# Antibody substitutions at the helical surface of a Sphingobium HPt domain

The binder covers a largely helical surface where arginines lie among hydrophobic side chains. This surface belongs to an HPt domain-containing protein from an unclassified Sphingobium, and the binder is an antibody Fv. Every effect reported here is judged from a modelled interface, so structures and outcomes alike are computed rather than measured.

Target sequence: MTGVDVRLEQLRLRFLARCQADLVNIRNPSLPMEDLQKIAHRIAGMAGTVGLGTLGDAAFALDQEFRHGKEGHAAQRVLAERFADALEITLERHSPKA

Starting design: VH: QVQLQESGPGLVKPSETLSLTCTVSGGSISGDLTDWGWIRQPPGKGLEWIGSIDSDGNADYNPSLKSRVTISVDTSKNQFSLKMNSMTAADTAVYYCAREGLLEVEGPLIEVYFAFDYWGQGTLVTVSS VL: QSALTQPPSVSGAPGQRVAISCTGSSANIGPYGDLHWYQQLPRTAPKLLIYGESNRASGVPDRFSGSQSGTSASLVITGLQPEDEADYFCQSFDSNLEETVFGTGTKVTVL

In silico complex, binder last:
Amino acid sequence: MTGVDVRLEQLRLRFLARCQADLVNIRNPSLPMEDLQKIAHRIAGMAGTVGLGTLGDAAFALDQEFRHGKEGHAAQRVLAERFADALEITLERHSPKA
Amino acid sequence: QVQLQESGPGLVKPSETLSLTCTVSGGSISGDLTDWGWIRQPPGKGLEWIGSIDSDGNADYNPSLKSRVTISVDTSKNQFSLKMNSMTAADTAVYYCAREGLLEVEGPLIEVYFAFDYWGQGTLVTVSS
Amino acid sequence: QSALTQPPSVSGAPGQRVAISCTGSSANIGPYGDLHWYQQLPRTAPKLLIYGESNRASGVPDRFSGSQSGTSASLVITGLQPEDEADYFCQSFDSNLEETVFGTGTKVTVL
Repeated sequence: MTGVDVRLEQLRLRFLARCQADLVNIRNPSLPMEDLQKIAHRIAGMAGTVGLGTLGDAAFALDQEFRHGKEGHAAQRVLAERFADALEITLERHSPKA
Repeated sequence: QVQLQESGPGLVKPSETLSLTCTVSGGSISGDLTDWGWIRQPPGKGLEWIGSIDSDGNADYNPSLKSRVTISVDTSKNQFSLKMNSMTAADTAVYYCAREGLLEVEGPLIEVYFAFDYWGQGTLVTVSS
Repeated sequence: QSALTQPPSVSGAPGQRVAISCTGSSANIGPYGDLHWYQQLPRTAPKLLIYGESNRASGVPDRFSGSQSGTSASLVITGLQPEDEADYFCQSFDSNLEETVFGTGTKVTVL
């Protein structure tokens, strides 16, 4: 492995560790929508860099709905559920060992 | 309570290789979310990150030092090590080993951070003929 | 030359407020980077003081506070005490260089 390949995997592992906390926060029914938007924005900006484009697409869709959506609440709930599901699947697929 | 202790020679001749070992106690060096780093400080000057390694042996290095630095880990001894070739007087410094660990913050959101939360005492390495 | 720049020194009398800046770029002070502060008392190893911009490490008095705005961060000490005389370093990860970077360091002198 090159030094670049090793560093990218470390960034990905640290990103996934933060995603574990994000999933707990997102599953909290009391999470303010402002905080959900912050989480989606952060993940949308980073997921592609670490090779998790499907998660990034879900995060981007939710982030864009928060920023530009006019019909909001039903679309936000659907996209939020899709984002949470994508995050959970990503963590299950890419979890380090127990 | 994790503790780190540097060991190795305090005096190195110019052009020779520095070899230091950090022994970890009070915790295991193994783990996917922990890095083990070497940082140095010339007398009266600032901190310079040399490099870090995880328990699988994946190392990352300061680009300015990379050509002459090797970091390794021995999980069976709970140790990690630094080799630095071609030492010069400019390499005279206190050398620290440190753990970059996971920190969680409880609040309205759960936040996760990675910081150098445990440091060794440091060992002075003098490069002199 | 470090990617994180700090003033070389600041000073204050006991009880006063001092502030230490850490100036960087979006690659190292931004929404994706962790910014931390370390205190180094004379002749000792550095010690984690503030992590994640504003969280105090265990045992750190509440007169120490951290904040971040844009590509700059600040460490503030209120109620300055003689034992606060030390060197202070910010630290982050630079996503462009893919390396850990320490700030240039600031010596706090208590007058």

Numbering is sequential along each chain. Antibody residues are marked heavy-chain or light-chain, and the others are the target's. Each variant is compared with the template, the best design so far.

At the start, heavy-chain D60 forms a salt bridge with target R7, heavy-chain D35 and E100 with R14, and light-chain D34 with R18. Aliphatic and aromatic side chains make most of the remaining contacts.

## Heavy-chain D60N + E100D

Does this pair strengthen binding to the target?

Result: Yes, predicted binding is stronger.

In CDR-H2, heavy-chain N60 gives up the aspartate's salt bridge and only grazes R7. In CDR-H3, the shorter heavy-chain D100 keeps the salt bridge to R14 and adds a backbone hydrogen bond with it.

The pose shifts. Heavy-chain L33 and D35 gain contacts with R14, and heavy-chain Y113 with R18, while light-chain Y32 leaves G45 and light-chain F93 leaves R7. A closer fit around R14 may explain the gain, though neither substitution can be credited alone. Both enter the template.

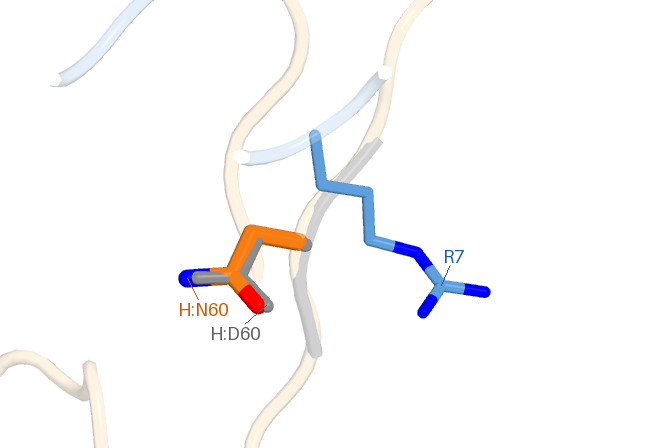
Heavy-chain D60N near target R7, with the old binder laid onto the new pose and the old side chain gray, the new one orange and target residues blue. In every panel, a dashed line is a polar contact in that particular model; a bond that most other predictions lack is treated as absent in the text.

## Heavy-chain N58K + Y113R

Up, down, or flat: where does binding go with these substitutions?

Result: Far down, in the prediction.

In the template, heavy-chain N58 rests against V6 and heavy-chain Y113 against R18. The variant cannot be placed reliably on the target. Adding positive charges opposite an arginine-rich surface plausibly causes repulsion, but their separate effects are unknown.

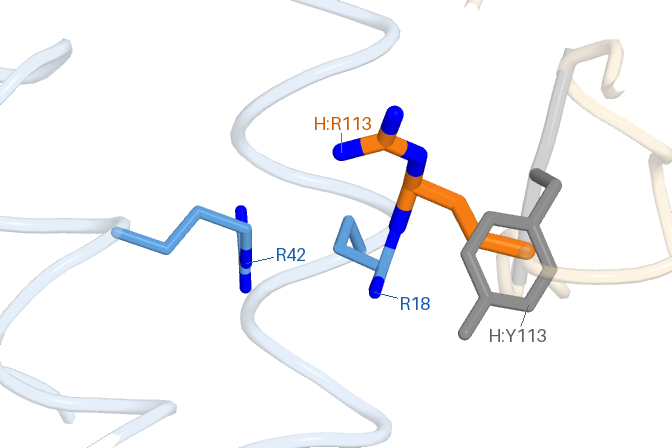
Heavy-chain Y113R with target R18 and R42.

## Heavy-chain N58L

Does N58L improve binding to the target?

Result: No, it makes modelled binding worse.

Leucine keeps the asparagine's contact with V6 and adds a backbone hydrogen bond with Q10. A hydrophobic side chain would seem to suit a neighbouring valine, and these contacts do not explain the decline.

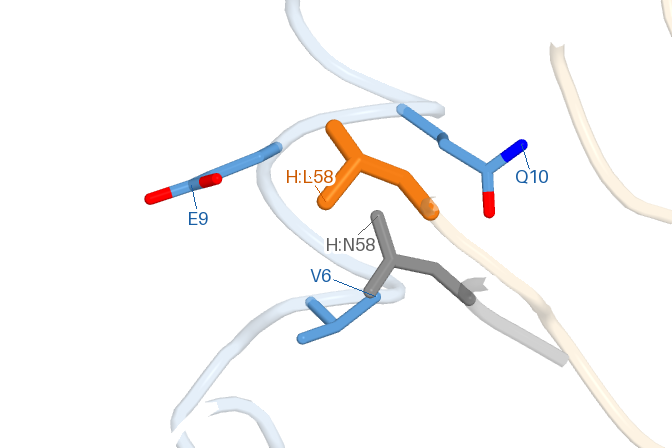
Heavy-chain N58L with target V6, E9 and Q10.

## Light-chain Y32G

Does Y32G improve complementarity at the interface?

Result: No, predicted binding worsens sharply.

This CDR-L1 tyrosine lies against F15, R18 and M46, and hydrogen-bonds with F15's backbone and with R18. With glycine, no dependable pose emerges. Removing the ring probably leaves that patch uncovered and loosens the loop.

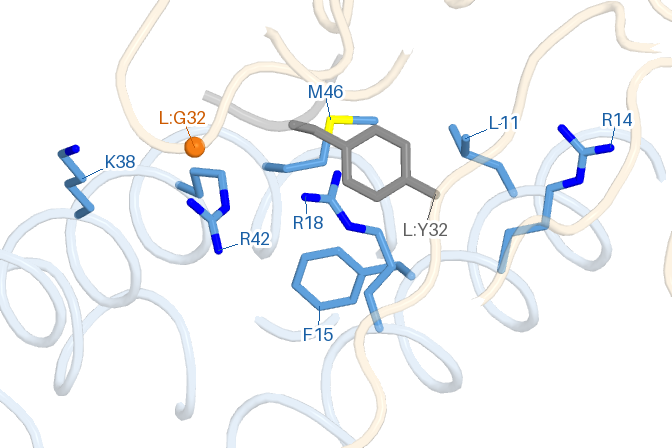
Light-chain Y32G laid onto the template's pose, with target residues including F15, R18 and M46.

## Heavy-chain I110P + light-chain D34S

Do these substitutions strengthen the antibody's hold?

Result: No, binding is expected to be much weaker.

Heavy-chain I110, in CDR-H3, touches A21 and V24 and makes a backbone hydrogen bond with N25. Light-chain D34 pairs with R18. The variant's position is uncertain. Proline constrains the backbone and lacks an amide hydrogen, while serine cannot form a salt bridge, so either could be responsible.

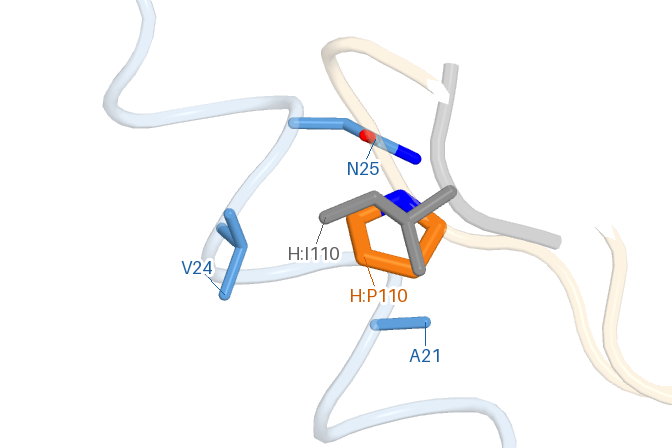
Heavy-chain I110P laid onto the template's pose, with target A21, V24 and N25.

## Heavy-chain I110W

Is binding up, down, or flat after I110W?

Result: Down by a large computed margin.

Tryptophan leaves the model without a trustworthy binding arrangement. It is hydrophobic like isoleucine, but its broad, rigid rings may not fit where the branched side chain meets A21 and V24.

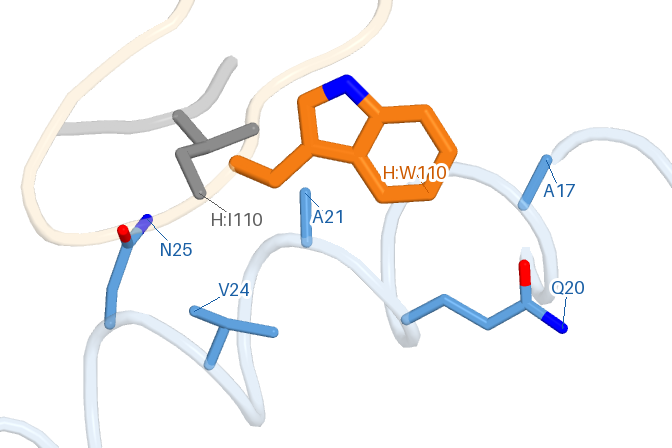
Heavy-chain I110W laid onto the template's pose, with target A17, Q20, A21, V24 and N25.

## Heavy-chain L33S + Y113W

Does this combination improve binding?

Result: No, it makes predicted binding far worse.

Heavy-chain L33, in CDR-H1, covers L13 and shares a backbone hydrogen bond with R14, while heavy-chain Y113 lies along R18. The variant has no well-defined pose. Serine may cover L13 poorly, or tryptophan may crowd R18.

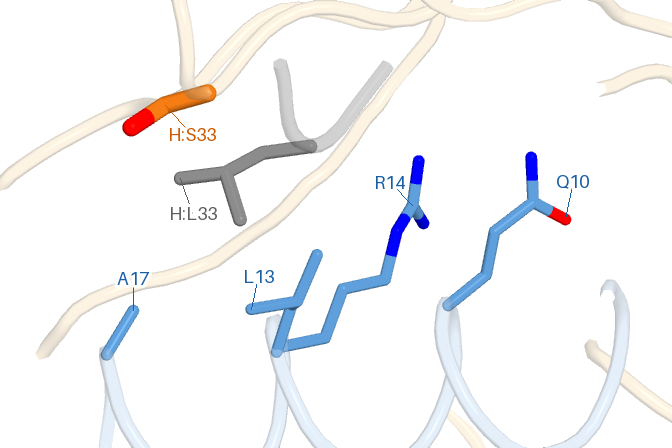
Heavy-chain L33S with target Q10, L13, R14 and A17.

## Heavy-chain F114W

Does F114W make the interface more complementary?

Result: No, modelled binding worsens greatly.

The CDR-H3 phenylalanine lies against R14. Tryptophan keeps that contact and reaches A17, and heavy-chain N60 gains a hydrogen bond to Q10. However, heavy-chain L33 loses its hydrogen bond with R14, and heavy-chain D35 loses both its packing against R14 and its hydrogen bond to Q10. The larger ring appears to disturb its neighbours.

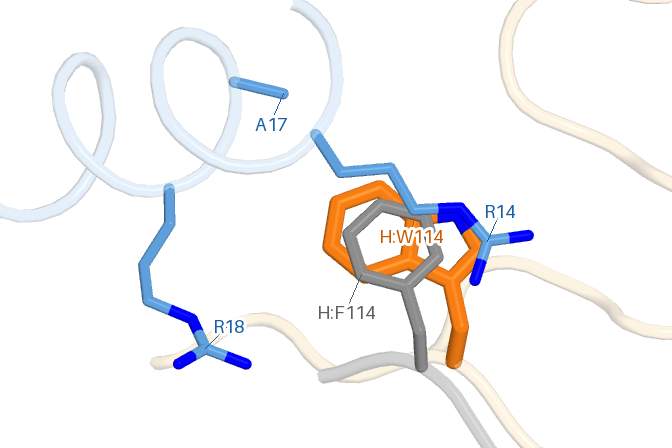
Heavy-chain F114W with target R14, A17 and R18.

## Heavy-chain N60D + light-chain S95T

Does this pair strengthen binding?

Result: No, predicted binding gets weaker.

Heavy-chain D60 sits closer against R7 than the asparagine does, but the original salt bridge does not return. In CDR-L3, light-chain T95 makes fuller contact with M46 than serine, and light-chain E98 gains a backbone hydrogen bond with R7. These added contacts leave the loss unexplained, and the template stays as it is.

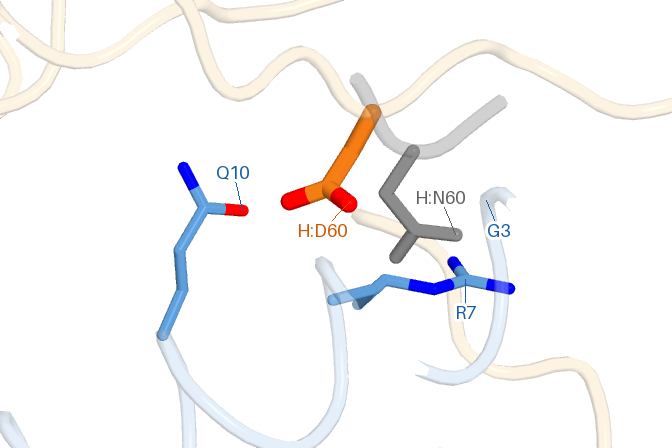
Heavy-chain N60D with target G3, R7 and Q10.

## Heavy-chain V112Q

Up, down, or flat: how does binding respond to V112Q?

Result: Down, according to the model.

The CDR-H3 valine nestles against R18 and makes a backbone hydrogen bond with it. Glutamine keeps the bond but shifts its packing to A21, and heavy-chain Y113 also loses contact with R18. The longer, polar side chain probably leaves that arginine less well enclosed.

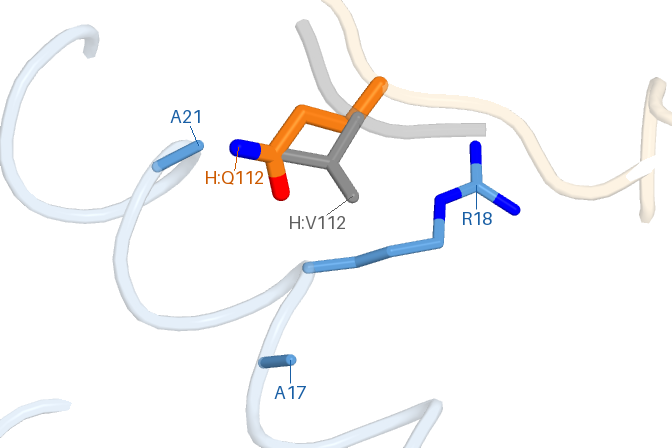
Heavy-chain V112Q with target A17, R18 and A21.

## Light-chain Y32H

Does Y32H improve binding to the target?

Result: No, computed binding is much worse.

Histidine retains an aromatic ring, yet the pose becomes unreliable, as with glycine. Both results suggest that the patch at F15, R18 and M46 needs tyrosine's size, and perhaps its hydroxyl.

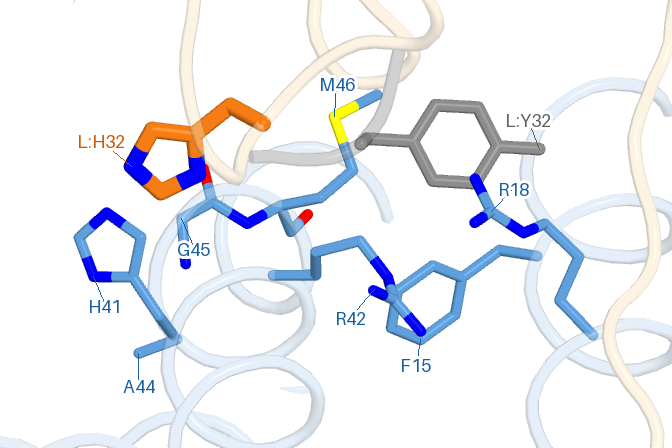
Light-chain Y32H laid onto the template's pose, with target residues including F15, R18 and M46.

## Heavy-chain F114L + light-chain G30F

Do these substitutions improve complementarity?

Result: No, predicted binding deteriorates badly.

Heavy-chain F114 offers R14 a flat aromatic face that leucine lacks. Light-chain G30 has no consistent target contact, but phenylalanine there could reshape CDR-L1. No convincing complex emerges, and the cause could be either change.

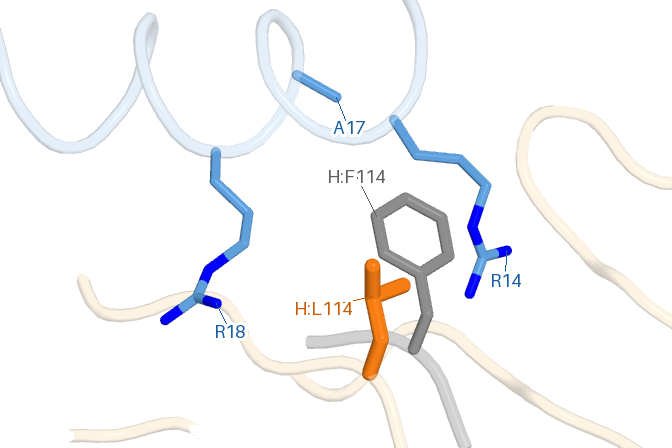
Heavy-chain F114L with target R14, A17 and R18.

## Heavy-chain D100G

Does D100G strengthen binding?

Result: No, modelled binding becomes far weaker.

Glycine removes the carboxylate that pairs with R14, and the antibody no longer settles into a clear position. Aspartate and glutamate both form this salt bridge, so the charge probably matters, though added loop flexibility could contribute.

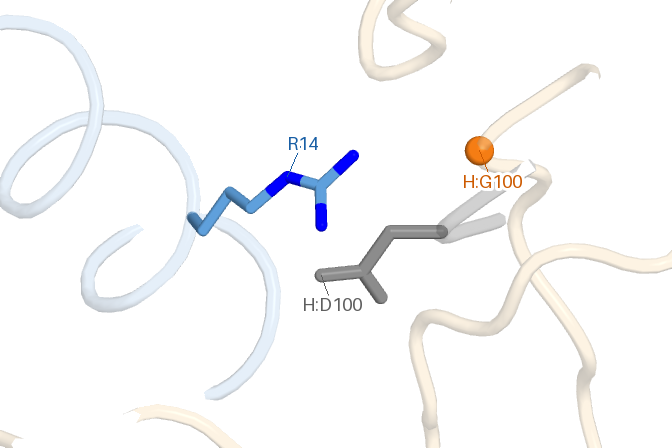
Heavy-chain D100G with target R14.

## Heavy-chain F114R

Does binding go up, go down, or stay flat with F114R?

Result: Steeply down, in the prediction.

Arginine replaces the ring beside R14 with a like charge, and the pose is left in doubt. Repulsion is a likely cause. Together with the tryptophan and leucine variants, this suggests a site suited to phenylalanine's size and shape.

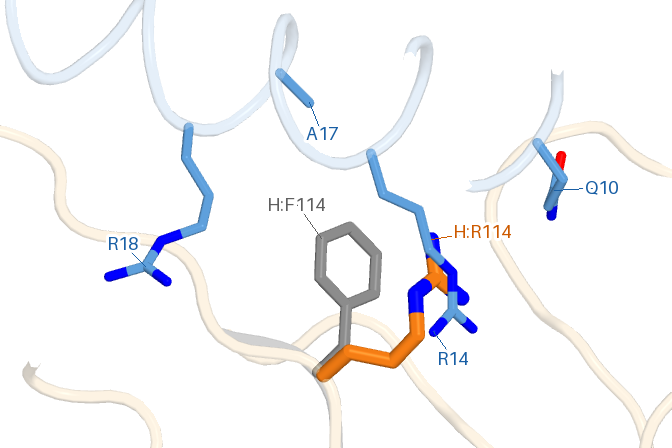
Heavy-chain F114R laid onto the template's pose, with target Q10, R14, A17 and R18.

## Heavy-chain L33K + Y113A

Does this pair improve binding?

Result: No, it makes expected binding much worse.

Lysine puts a positive charge where leucine meets L13 and R14, and alanine removes the ring beside R18. The model cannot position this variant with confidence. Both changes are plausible causes, and neither is tested alone.

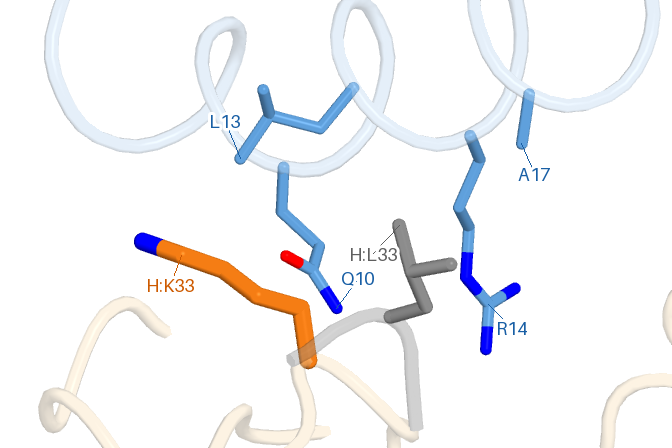
Heavy-chain L33K with target Q10, L13, R14 and A17.

## Light-chain E98L

Does E98L improve complementarity with the target?

Result: Yes, predicted binding improves.

The CDR-L3 glutamate only brushes L8 and T49, whereas leucine settles against L8. Light-chain Y32 also gains contact with G45 and a hydrogen bond to its backbone. Despite the surrounding arginines, this spot appears to prefer a hydrophobic partner. The substitution joins the template.

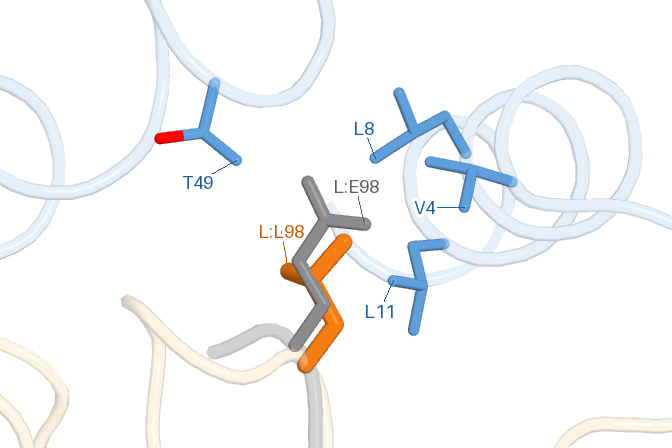
Light-chain E98L with target V4, L8, L11 and T49.

## Heavy-chain D35E

Does D35E strengthen binding to the target?

Result: Yes, it strengthens binding in the model.

In the template, this CDR-H1 aspartate forms salt bridges with R7 and R14 and a hydrogen bond to Q10. The longer glutamate keeps the R7 bridge and still lies against R14, but gives up the other bonds. Light-chain L98 gains contact with L11, while light-chain Y32 loses its hydrogen bond to G45. Better hydrophobic packing may compensate, though the contacts do not fully explain the gain. The substitution is kept.

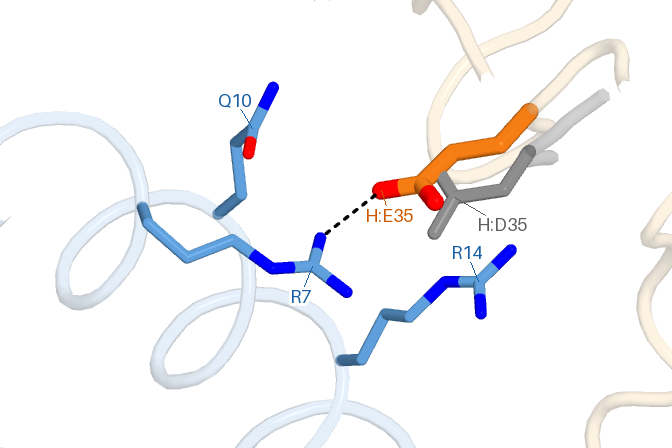
Heavy-chain D35E with target R7, Q10 and R14.

## The final design

The best design combines heavy-chain D35E + D60N + E100D with light-chain E98L. Its predicted binding is far better than the starting design's, and its interface is modelled with confidence.

Final sequences: VH: QVQLQESGPGLVKPSETLSLTCTVSGGSISGDLTEWGWIRQPPGKGLEWIGSIDSDGNANYNPSLKSRVTISVDTSKNQFSLKMNSMTAADTAVYYCARDGLLEVEGPLIEVYFAFDYWGQGTLVTVSS VL: QSALTQPPSVSGAPGQRVAISCTGSSANIGPYGDLHWYQQLPRTAPKLLIYGESNRASGVPDRFSGSQSGTSASLVITGLQPEDEADYFCQSFDSNLLETVFGTGTKVTVL

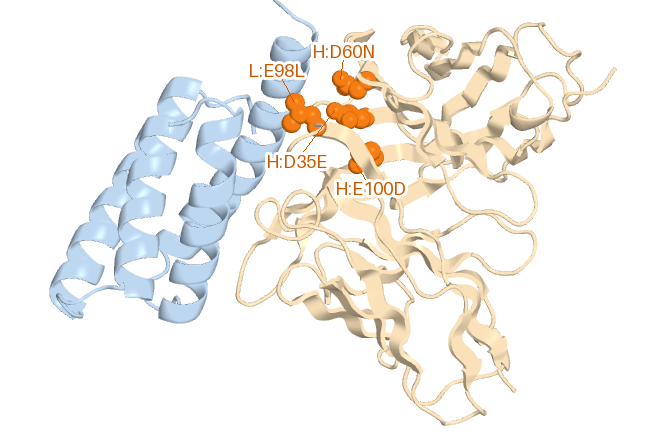
The whole final complex, with the target pale blue, the binder pale orange and side chains that differ from the start as orange spheres.

## What does this target want from a binder?

The predictions favor arginines met by both acidic and nonpolar side chains. R14 takes a carboxylate at heavy-chain 100 and phenylalanine at heavy-chain 114. R18 pairs with light-chain D34 and is flanked by heavy-chain V112 and Y113. R7 pairs with heavy-chain 35, where glutamate outperforms aspartate.

They also favor well-sized cover for the hydrophobic patches: light-chain L98 at L8 and L11, light-chain Y32 at M46, heavy-chain I110 at A21 and V24, and heavy-chain L33 at L13. Neutral, polar asparagines suit heavy-chain 58 and 60, near Q10. Evidence is less direct for heavy-chain 33, 60 and 113 and light-chain 34, which change only in pairs.

The predictions argue against adding positive charge, putting tryptophan at heavy-chain 110 or 114, shrinking light-chain Y32, or removing the acid at heavy-chain 100. Extra contacts alone do not ensure better predicted binding, particularly when they disturb the fit around R14 or R18.